The target was the Pseudomonas flagellar protein FlhE: MLRCGHGLAALLAGGLLAGGVLASDDPAGAAAAPGSWQVRAPALQVARSDRSTCSQPLIPPALARGRQLASLGWQFSSPPGAALRAWLCHPQHCTALSGNRGRTRALAGLDAGQPLQLCFRLTAAGPAQRVADLQLLVDYR

The starting design was a 67-residue minibinder: METVDPEALEIYASQFENYLEAQGTGDELPTEEQFEALRKMLPPDVAERVIEAARKRIEARRRAAAQ

Predicted complex (target, then binder):
Amino acid sequence: MLRCGHGLAALLAGGLLAGGVLASDDPAGAAAAPGSWQVRAPALQVARSDRSTCSQPLIPPALARGRQLASLGWQFSSPPGAALRAWLCHPQHCTALSGNRGRTRALAGLDAGQPLQLCFRLTAAGPAQRVADLQLLVDYR
Amino acid sequence: METVDPEALEIYASQFENYLEAQGTGDELPTEEQFEALRKMLPPDVAERVIEAARKRIEARRRAAAQ
């Protein structure tokens, strides 16, 4: 209920057909309904600044096949003061991530049926850092 | 043919090198079985681009080590 209740979209938000206009079928792209999936990944030991340490490939559900990525949410935890670089990767493009959580549309339009990975490096040579609580929330349409 | 971002190629190639290091390959050229493992993770055309990038990186390190 509240997920459809947007501010000005309360004007035509939530359960209204007008609120569904943005979610309604686009005549040019009126194929499949939007969807999402979520995944957690095992912790990683990030030991290198010159090589990437990535999660295992995060495989989308079959329902995402043939669809396009929309926004992606990410989250991970790291030690206080850890100096890390992070990316969210699709086979065709990786986008840099800022902070330990957020959302991005940098992969929007790419094939949602492809695996994704979270990848990390140290910003400079130093002690290995543990990255944990890896989580991805993938919206597709 | 789909384009692949150069940064993505570098990230995937370096991950493959970490995989090779974990198998004890060092600076040896990868076997076909190791390349096949990569091909199972990525779309075919992307995989071949990543393989080419990884091979070049490995060859460059081998040349540098020989100097």
């Amino acid at each position: 209920m509240l997920r459809c209740g947007h501010g000005l979209a309360a004007l035509l938000a939530g359960g209204l057909l007008a609120g569904g206009v943005l979610a309604s079928d686009d005549p040019a792209g009126a194929a499949a309904a939007p969807g999402s999936w979520q995944v957690r990944a095992p912790a990683l030991q990030v030991a290198r600044s010159d090589r990437s340490t990535c999660s295992q490939p995060l495989i989308p559900p079959a329902l995402a096949r043939g669809r396009q990525l929309a926004s992606l949410g990410w989250q991970f935890s790291s030690p206080p003061g850890a100096a890390l670089r992070a990316w969210l990767c699709h086979p065709q493009h990786c986008t840099a991530l800022s902070g330990n959580r957020g959302r991005t549309r940098a992969l929007a339009g790419l094939d949602a049926g492809q695996p994704l990975q979270l990848c990390f490096r140290l910003t400079a040579a130093g002690p290995a850092q543990r990255v944990a609580d890896l989580q991805l929330l993938v919206d597709y349409r | 043919m789909e384009t692949v971002d150069p940064e993505a190629l570098e990230i995937y190639a370096s991950q493959f090198e970490n995989y090779l290091e974990a198998q004890g390959t060092g600076d040896e050229l990868p076997t076909e079985e190791q390349f096949e493992a990569l091909r199972k993770m990525l779309p075919p055309d992307v995989a071949e681009r990543v393989i080419e990038a990884a091979r070049k990186r490995i060859e460059a390190r081998r040349r540098a080590a020989a100097q």

The site on FlhE had a largely nonpolar centre, formed by the strand residues Cys54, Trp87, Cys89, Cys94 and Cys119. It was bordered by the basic Arg48, Arg51 and Arg121, and by a loop carrying Pro91 and Gln92. The binder laid helix 1 across this surface, with its N-terminal loop beside target Gln92. All structures and binding effects here were computed rather than measured, and may be mistaken.

The first mutant carried Q15M in helix 1, where Gln15 had rested on target Cys54 and hydrogen-bonded to Gln117. The predicted outcome for binding was a large improvement, and this became the current lead. Met15 kept the Cys54 contact without the hydrogen bond, while the backbone of binder Ile11 gained a bond to target Ser52. A flexible, nonpolar side chain probably suited the cysteine surface better than an amide.

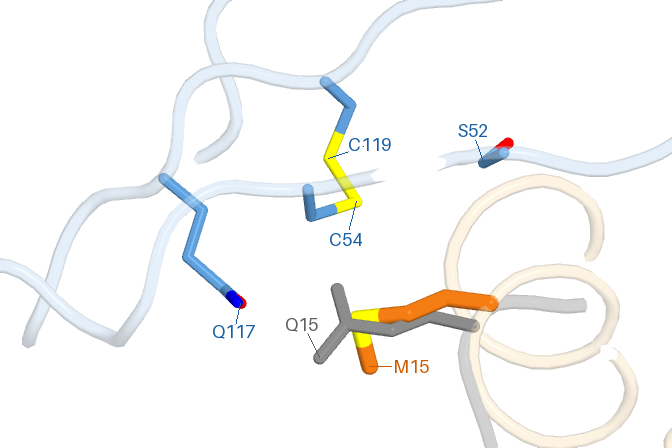
Q15M near target Ser52, Cys54, Gln117 and Cys119, with the old side chain gray, the new one orange and target residues blue. Each close-up shows one of several predicted models, with close polar atoms joined by dashes; a bond that most other predictions lack is treated as absent in the text.

M15T and M41F changed the methionines lying against target Cys54 and, from helix 2, target Pro57. Together they likely disfavored complex formation. Both contacts persisted and Thr15 bonded to the target's Ser52 backbone, but binder Ile11 and Ser14 each lost a bond to that serine. A short, branched threonine may have fitted less well, though Phe41 could also have been responsible.

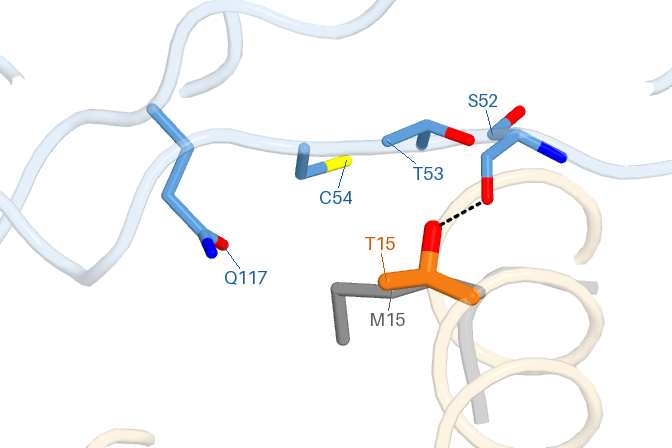
M15T with target Ser52, Thr53, Cys54 and Gln117.

I11K and E21D both fell in helix 1. Ile11 had nestled against target Trp87, Cys94 and Cys119, and Glu21 had formed salt bridges with target Arg48 and Arg51. This mutant was predicted to bind far less tightly than the current lead, and it could not be placed reliably. Burying a charge in the nonpolar centre and shortening the acid's reach were both plausible causes.

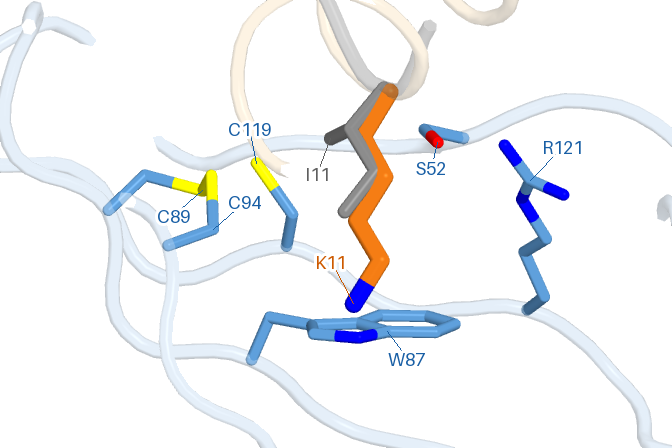
I11K laid onto the current lead's pose, among target Trp87, Cys89, Cys94 and Cys119.

E7I removed a helix 1 glutamate that hydrogen-bonded to target Trp87. Against the current lead, it likely tied on binding, and it was not kept. Ile7 only grazed target Trp87 and Cys94, so either the bond was worth little or small packing shifts nearby made up for it.

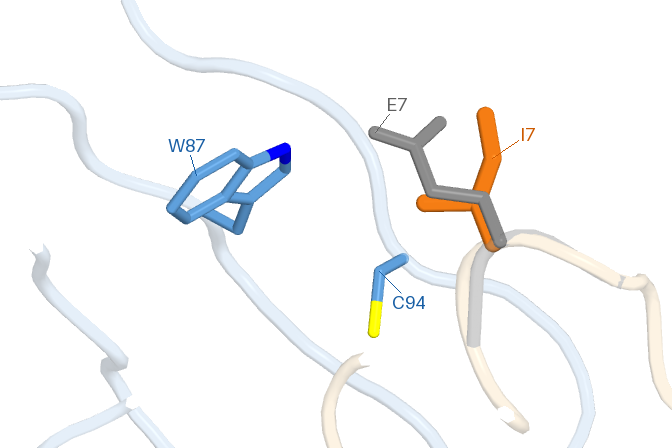
E7I beside target Trp87 and Cys94.

The next mutant combined V4Y, at a loop valine that brushed target Pro91 and Gln92, with E17D, at a helix 1 glutamate lying against target Arg51. The computed outcome was a steep decline in binding, with no dependable model of the complex. The ring may have been too bulky, or the aspartate too short and less suited to a helix.

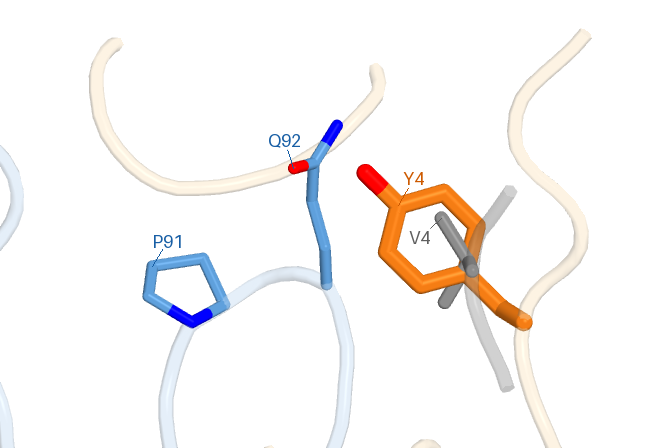
V4Y beside target Pro91 and Gln92.

T3N altered an N-terminal loop residue in slight contact with target Gln92. It likely left complex formation unaffected, and Thr3 stayed. Asn3 made the same glancing contact, as one might expect of two small polar residues at the rim.

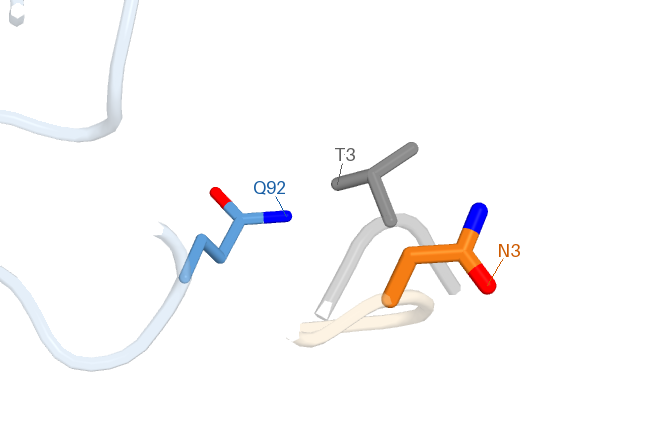
T3N beside target Gln92.

S14D replaced a helix 1 serine that leaned on target Arg51 and hydrogen-bonded to Ser52 and Arg121. The mutant was expected to bind much more weakly than the current lead. Asp14 formed a salt bridge with target Arg121, but binder Glu10 lost its own, and binder Ile11 and Tyr12 lost hydrogen bonds to target Ser52 and His90, respectively. The new acid seemed to compete for an arginine already engaged, unsettling its neighbours.

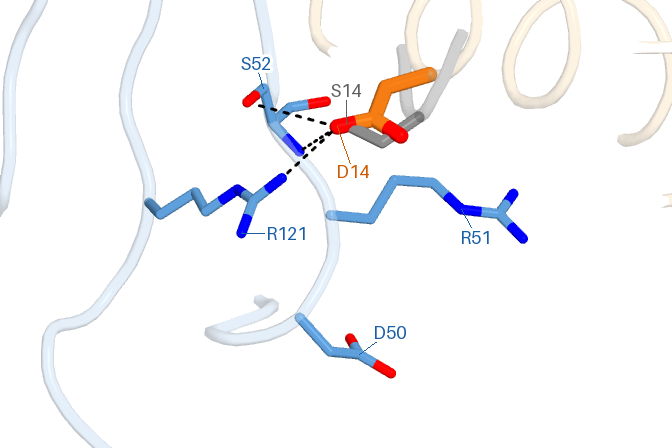
S14D among target Asp50, Arg51, Ser52 and Arg121.

E21P exchanged the glutamate that bridged target Arg48 and Arg51. Against the current lead, it likely lost heavily on binding, and no convincing complex emerged. Proline cannot pair with arginine and lacks the amide hydrogen a helix uses, so both lost charge and local distortion may have counted.

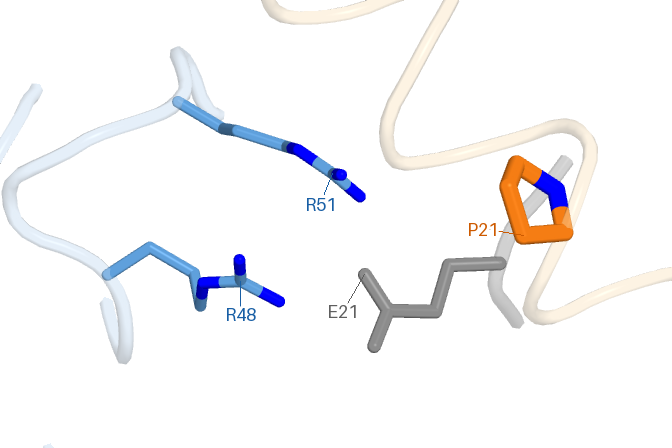
E21P superimposed on the current lead's pose, with target Arg48 and Arg51.

V4I and V46I each added a carbon near target Pro91, which binder Val4 had only skimmed and Val46 had contacted from helix 3. The predicted outcome was an improvement in binding, and the pair joined Met15 in the current lead. Ile4 now sat against target Pro91 and Gln92, Ile46 stayed on Pro91, and the binder's Thr3 backbone gained a bond to Gln92. The extra bulk probably filled space around this loop.

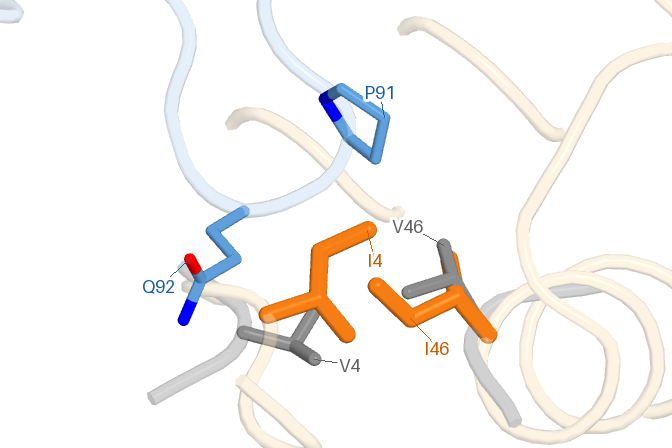
V4I and V46I around target Pro91 and Gln92.

M1H and I11Q changed the binder's first residue, which had no persistent partner, and the isoleucine on target Trp87, Cys94 and Cys119. They likely disfavored complex formation strongly, leaving the binder without a trustworthy position. I suspected the polar amide on that nonpolar patch, although His1 was not tested separately.

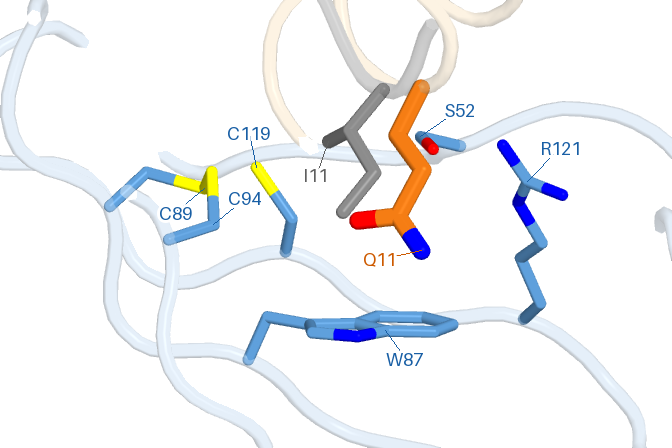
I11Q laid onto the current lead's pose, among target Trp87, Cys89, Cys94 and Cys119.

I4R came with R61H. Binder Ile4 had covered target Pro91 and Gln92, while Arg61 of helix 3 stood near the like charge of target Arg51. Predicted binding was far weaker than for the current lead, and the docking was uncertain. Any relief of repulsion may have been outweighed by putting a long, charged side chain against the proline.

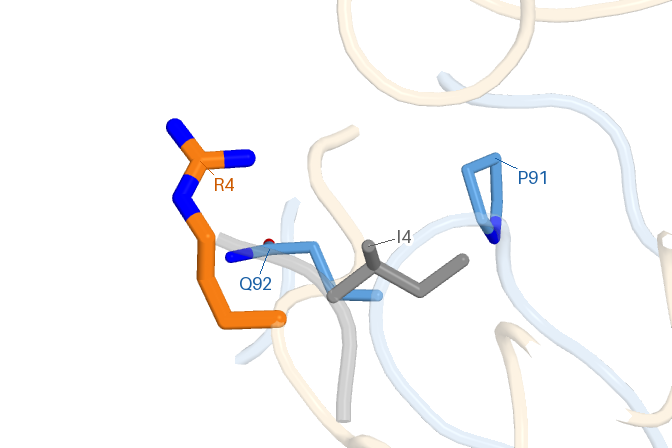
I4R overlaid on the current lead's pose, beside target Pro91 and Gln92.

I4V trimmed that same isoleucine on target Pro91 and Gln92 while leaving binder Ile46 in place. Against the current lead, it likely lost on binding. Val4 again scarcely reached the loop, which supported a contribution from Ile4's extra carbon and left the value of Ile46 unsettled.

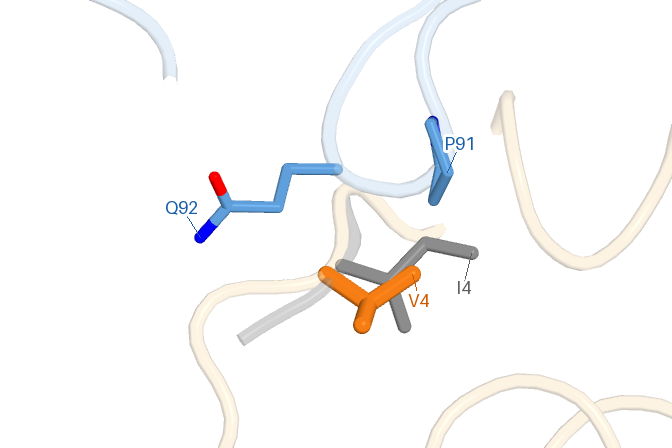
I4V beside target Pro91 and Gln92.

Another mutant paired N18E with R57L. In helix 1, Asn18 had lain against target Arg51 and bonded to Thr53 and the Ser52 backbone, while Arg57 of helix 3 just reached target Asp50. The modelled outcome was a large decline in binding, with no well-defined complex. Glutamate is longer than asparagine and lacks its hydrogen-bond donor, which may have mattered, but Leu57 could not be cleared.

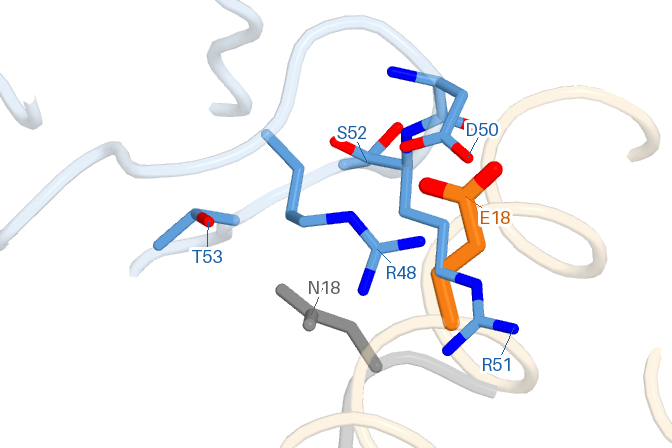
N18E laid onto the current lead's pose, near target Arg51, Ser52 and Thr53.

M41S and P43S replaced the helix 2 methionine on target Pro57 and the following loop's proline on target Pro91. The pair likely hindered complex formation severely, and no reliable arrangement was found. Small polar serines presumably gave up nonpolar contact, and the binder's loop may also have loosened.

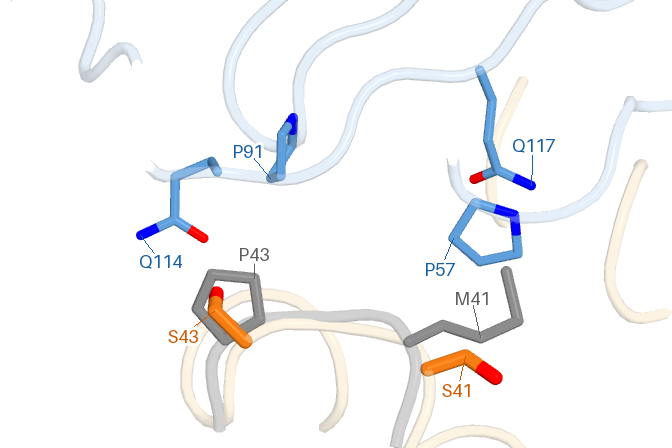
M41S and P43S superimposed on the current lead's pose, with target Pro57, Pro91, Gln114 and Gln117.

M15Y and P43N altered the binder's contacts with target Cys54 and Pro91, respectively. This mutant was computed to bind much less tightly than the current lead, and its placement was unresolved. A rigid ring may have crowded Cys54, or asparagine may have been a poor substitute for the loop proline.

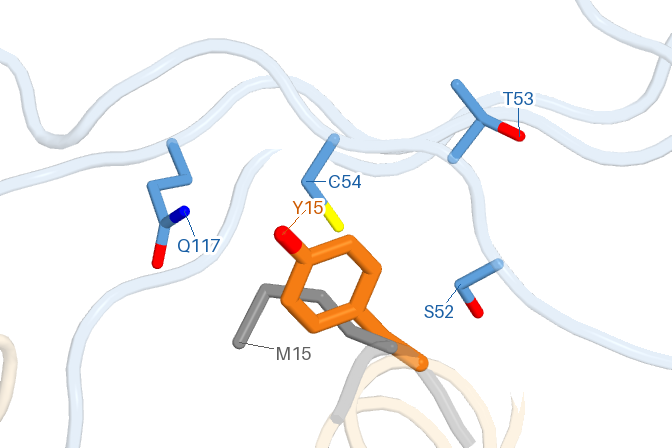
M15Y overlaid on the current lead's pose, near target Ser52, Thr53, Cys54 and Gln117.

E2L changed an N-terminal glutamate that hardly met target Gln92. Against the current lead, it likely drew level on binding, and it was set aside. Binder Leu2 and Ile46 both settled against Gln92, but this peripheral packing apparently added little.

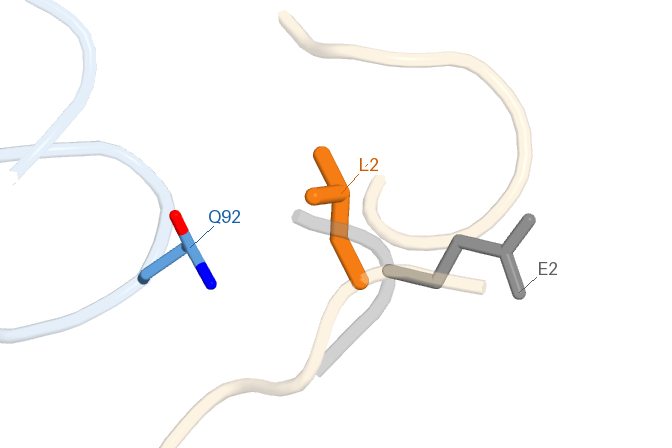
E2L beside target Gln92.

E10Q and M15H were made together in helix 1, where Glu10 had paired with target Arg121 and Met15 had rested on target Cys54. The predicted outcome was a sharp decline in binding, without a credible bound structure. Neutralizing the acid or setting a polar ring on the cysteine could each have explained it.

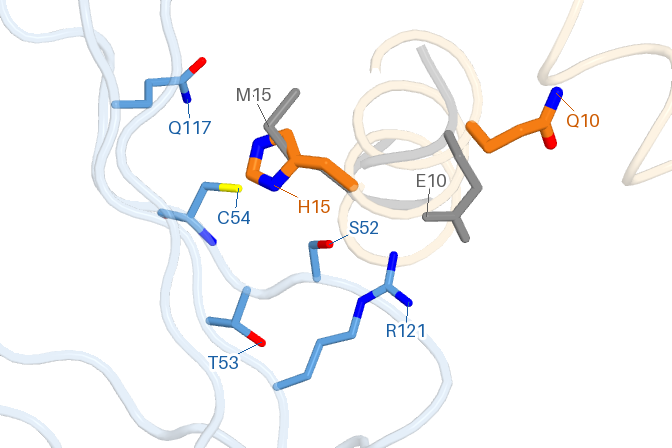
M15H and E10Q laid onto the current lead's pose, near target Cys54, Gln117 and Arg121.

I4W and D5L changed adjacent loop residues. Ile4 had contacted target Pro91 and Gln92, and Asp5 had bonded to target His93 and, backbone to backbone, to Gln92. The substitutions likely disfavored complex formation by a wide margin, and the binder took up no clear position. Tryptophan may have been too large, and leucine's side chain could offer His93 no hydrogen bond.

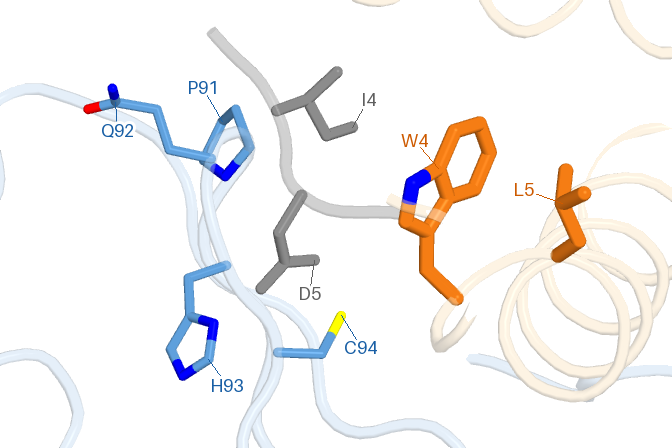
I4W and D5L superimposed on the current lead's pose, along target Pro91, Gln92, His93 and Cys94.

E2L returned alongside F35A. Glu2 had grazed target Gln92, and Phe35 in helix 2 had no lasting target contact. The mutant was predicted to bind more tightly than the current lead, and replaced it. Leu2 lay against Gln92 and binder Thr3 gained another bond to it, while binder Ser14 lost some contacts with target Arg51, Ser52 and Arg121. Since E2L alone had tied, F35A appeared to make the difference, at least alongside Leu2. Ala35 had no steady partner on the target either, so the contacts did not explain why.

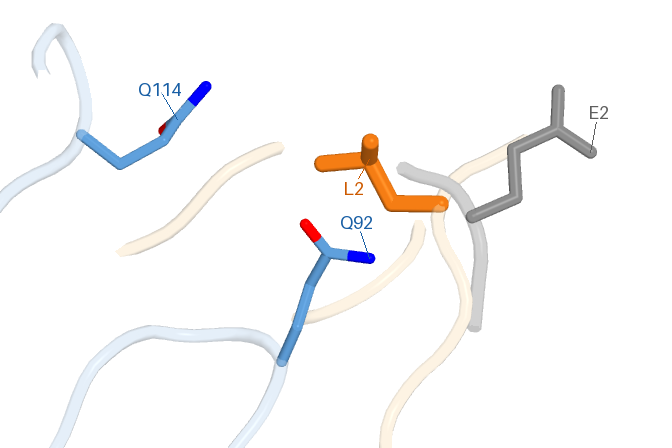
E2L with target Gln92 and Gln114.

The best design overall carried E2L, V4I, Q15M, F35A and V46I, and was predicted to bind far better than the start: MLTIDPEALEIYASMFENYLEAQGTGDELPTEEQAEALRKMLPPDIAERVIEAARKRIEARRRAAAQ

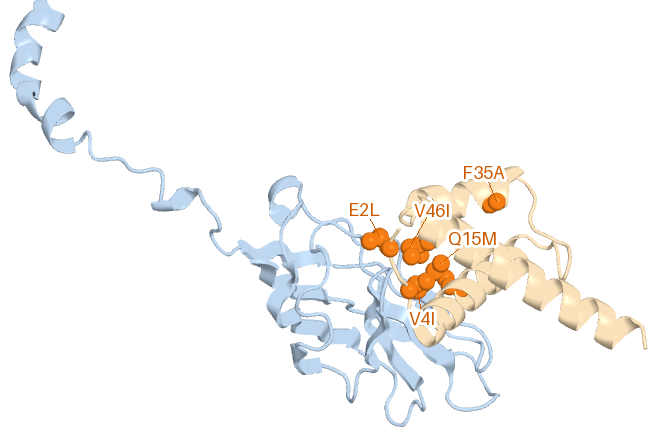
The whole final complex, with the target pale blue, the binder pale orange and side chains that differ from the start as orange spheres.

For FlhE, the predictions favored a binder helix with a nonpolar middle: Ile11 on target Trp87, Cys94 and Cys119, and a flexible Met15 on target Cys54. Polar contacts flanked it, with binder Glu10 and Glu21 reaching the target's arginines and a small, neutral Ser14 and Asn18 bonding to the target's Ser52 backbone. Around target Pro91 they favored a medium-sized aliphatic residue at binder position 4, accompanied by Tyr12, Pro43 and Ile46, with binder Asp5 on target His93 and Met41 on target Pro57. Binder positions 2, 3 and 7 each tolerated the substitution tried.

The clearest things to avoid in the binder were aspartate at 14, proline at 21 and shortening Ile4. The predictions also went against charged or polar residues at 11, rings at 15, aromatics or arginine at 4, and polar replacements for Pro43, though those warnings came only from double mutants.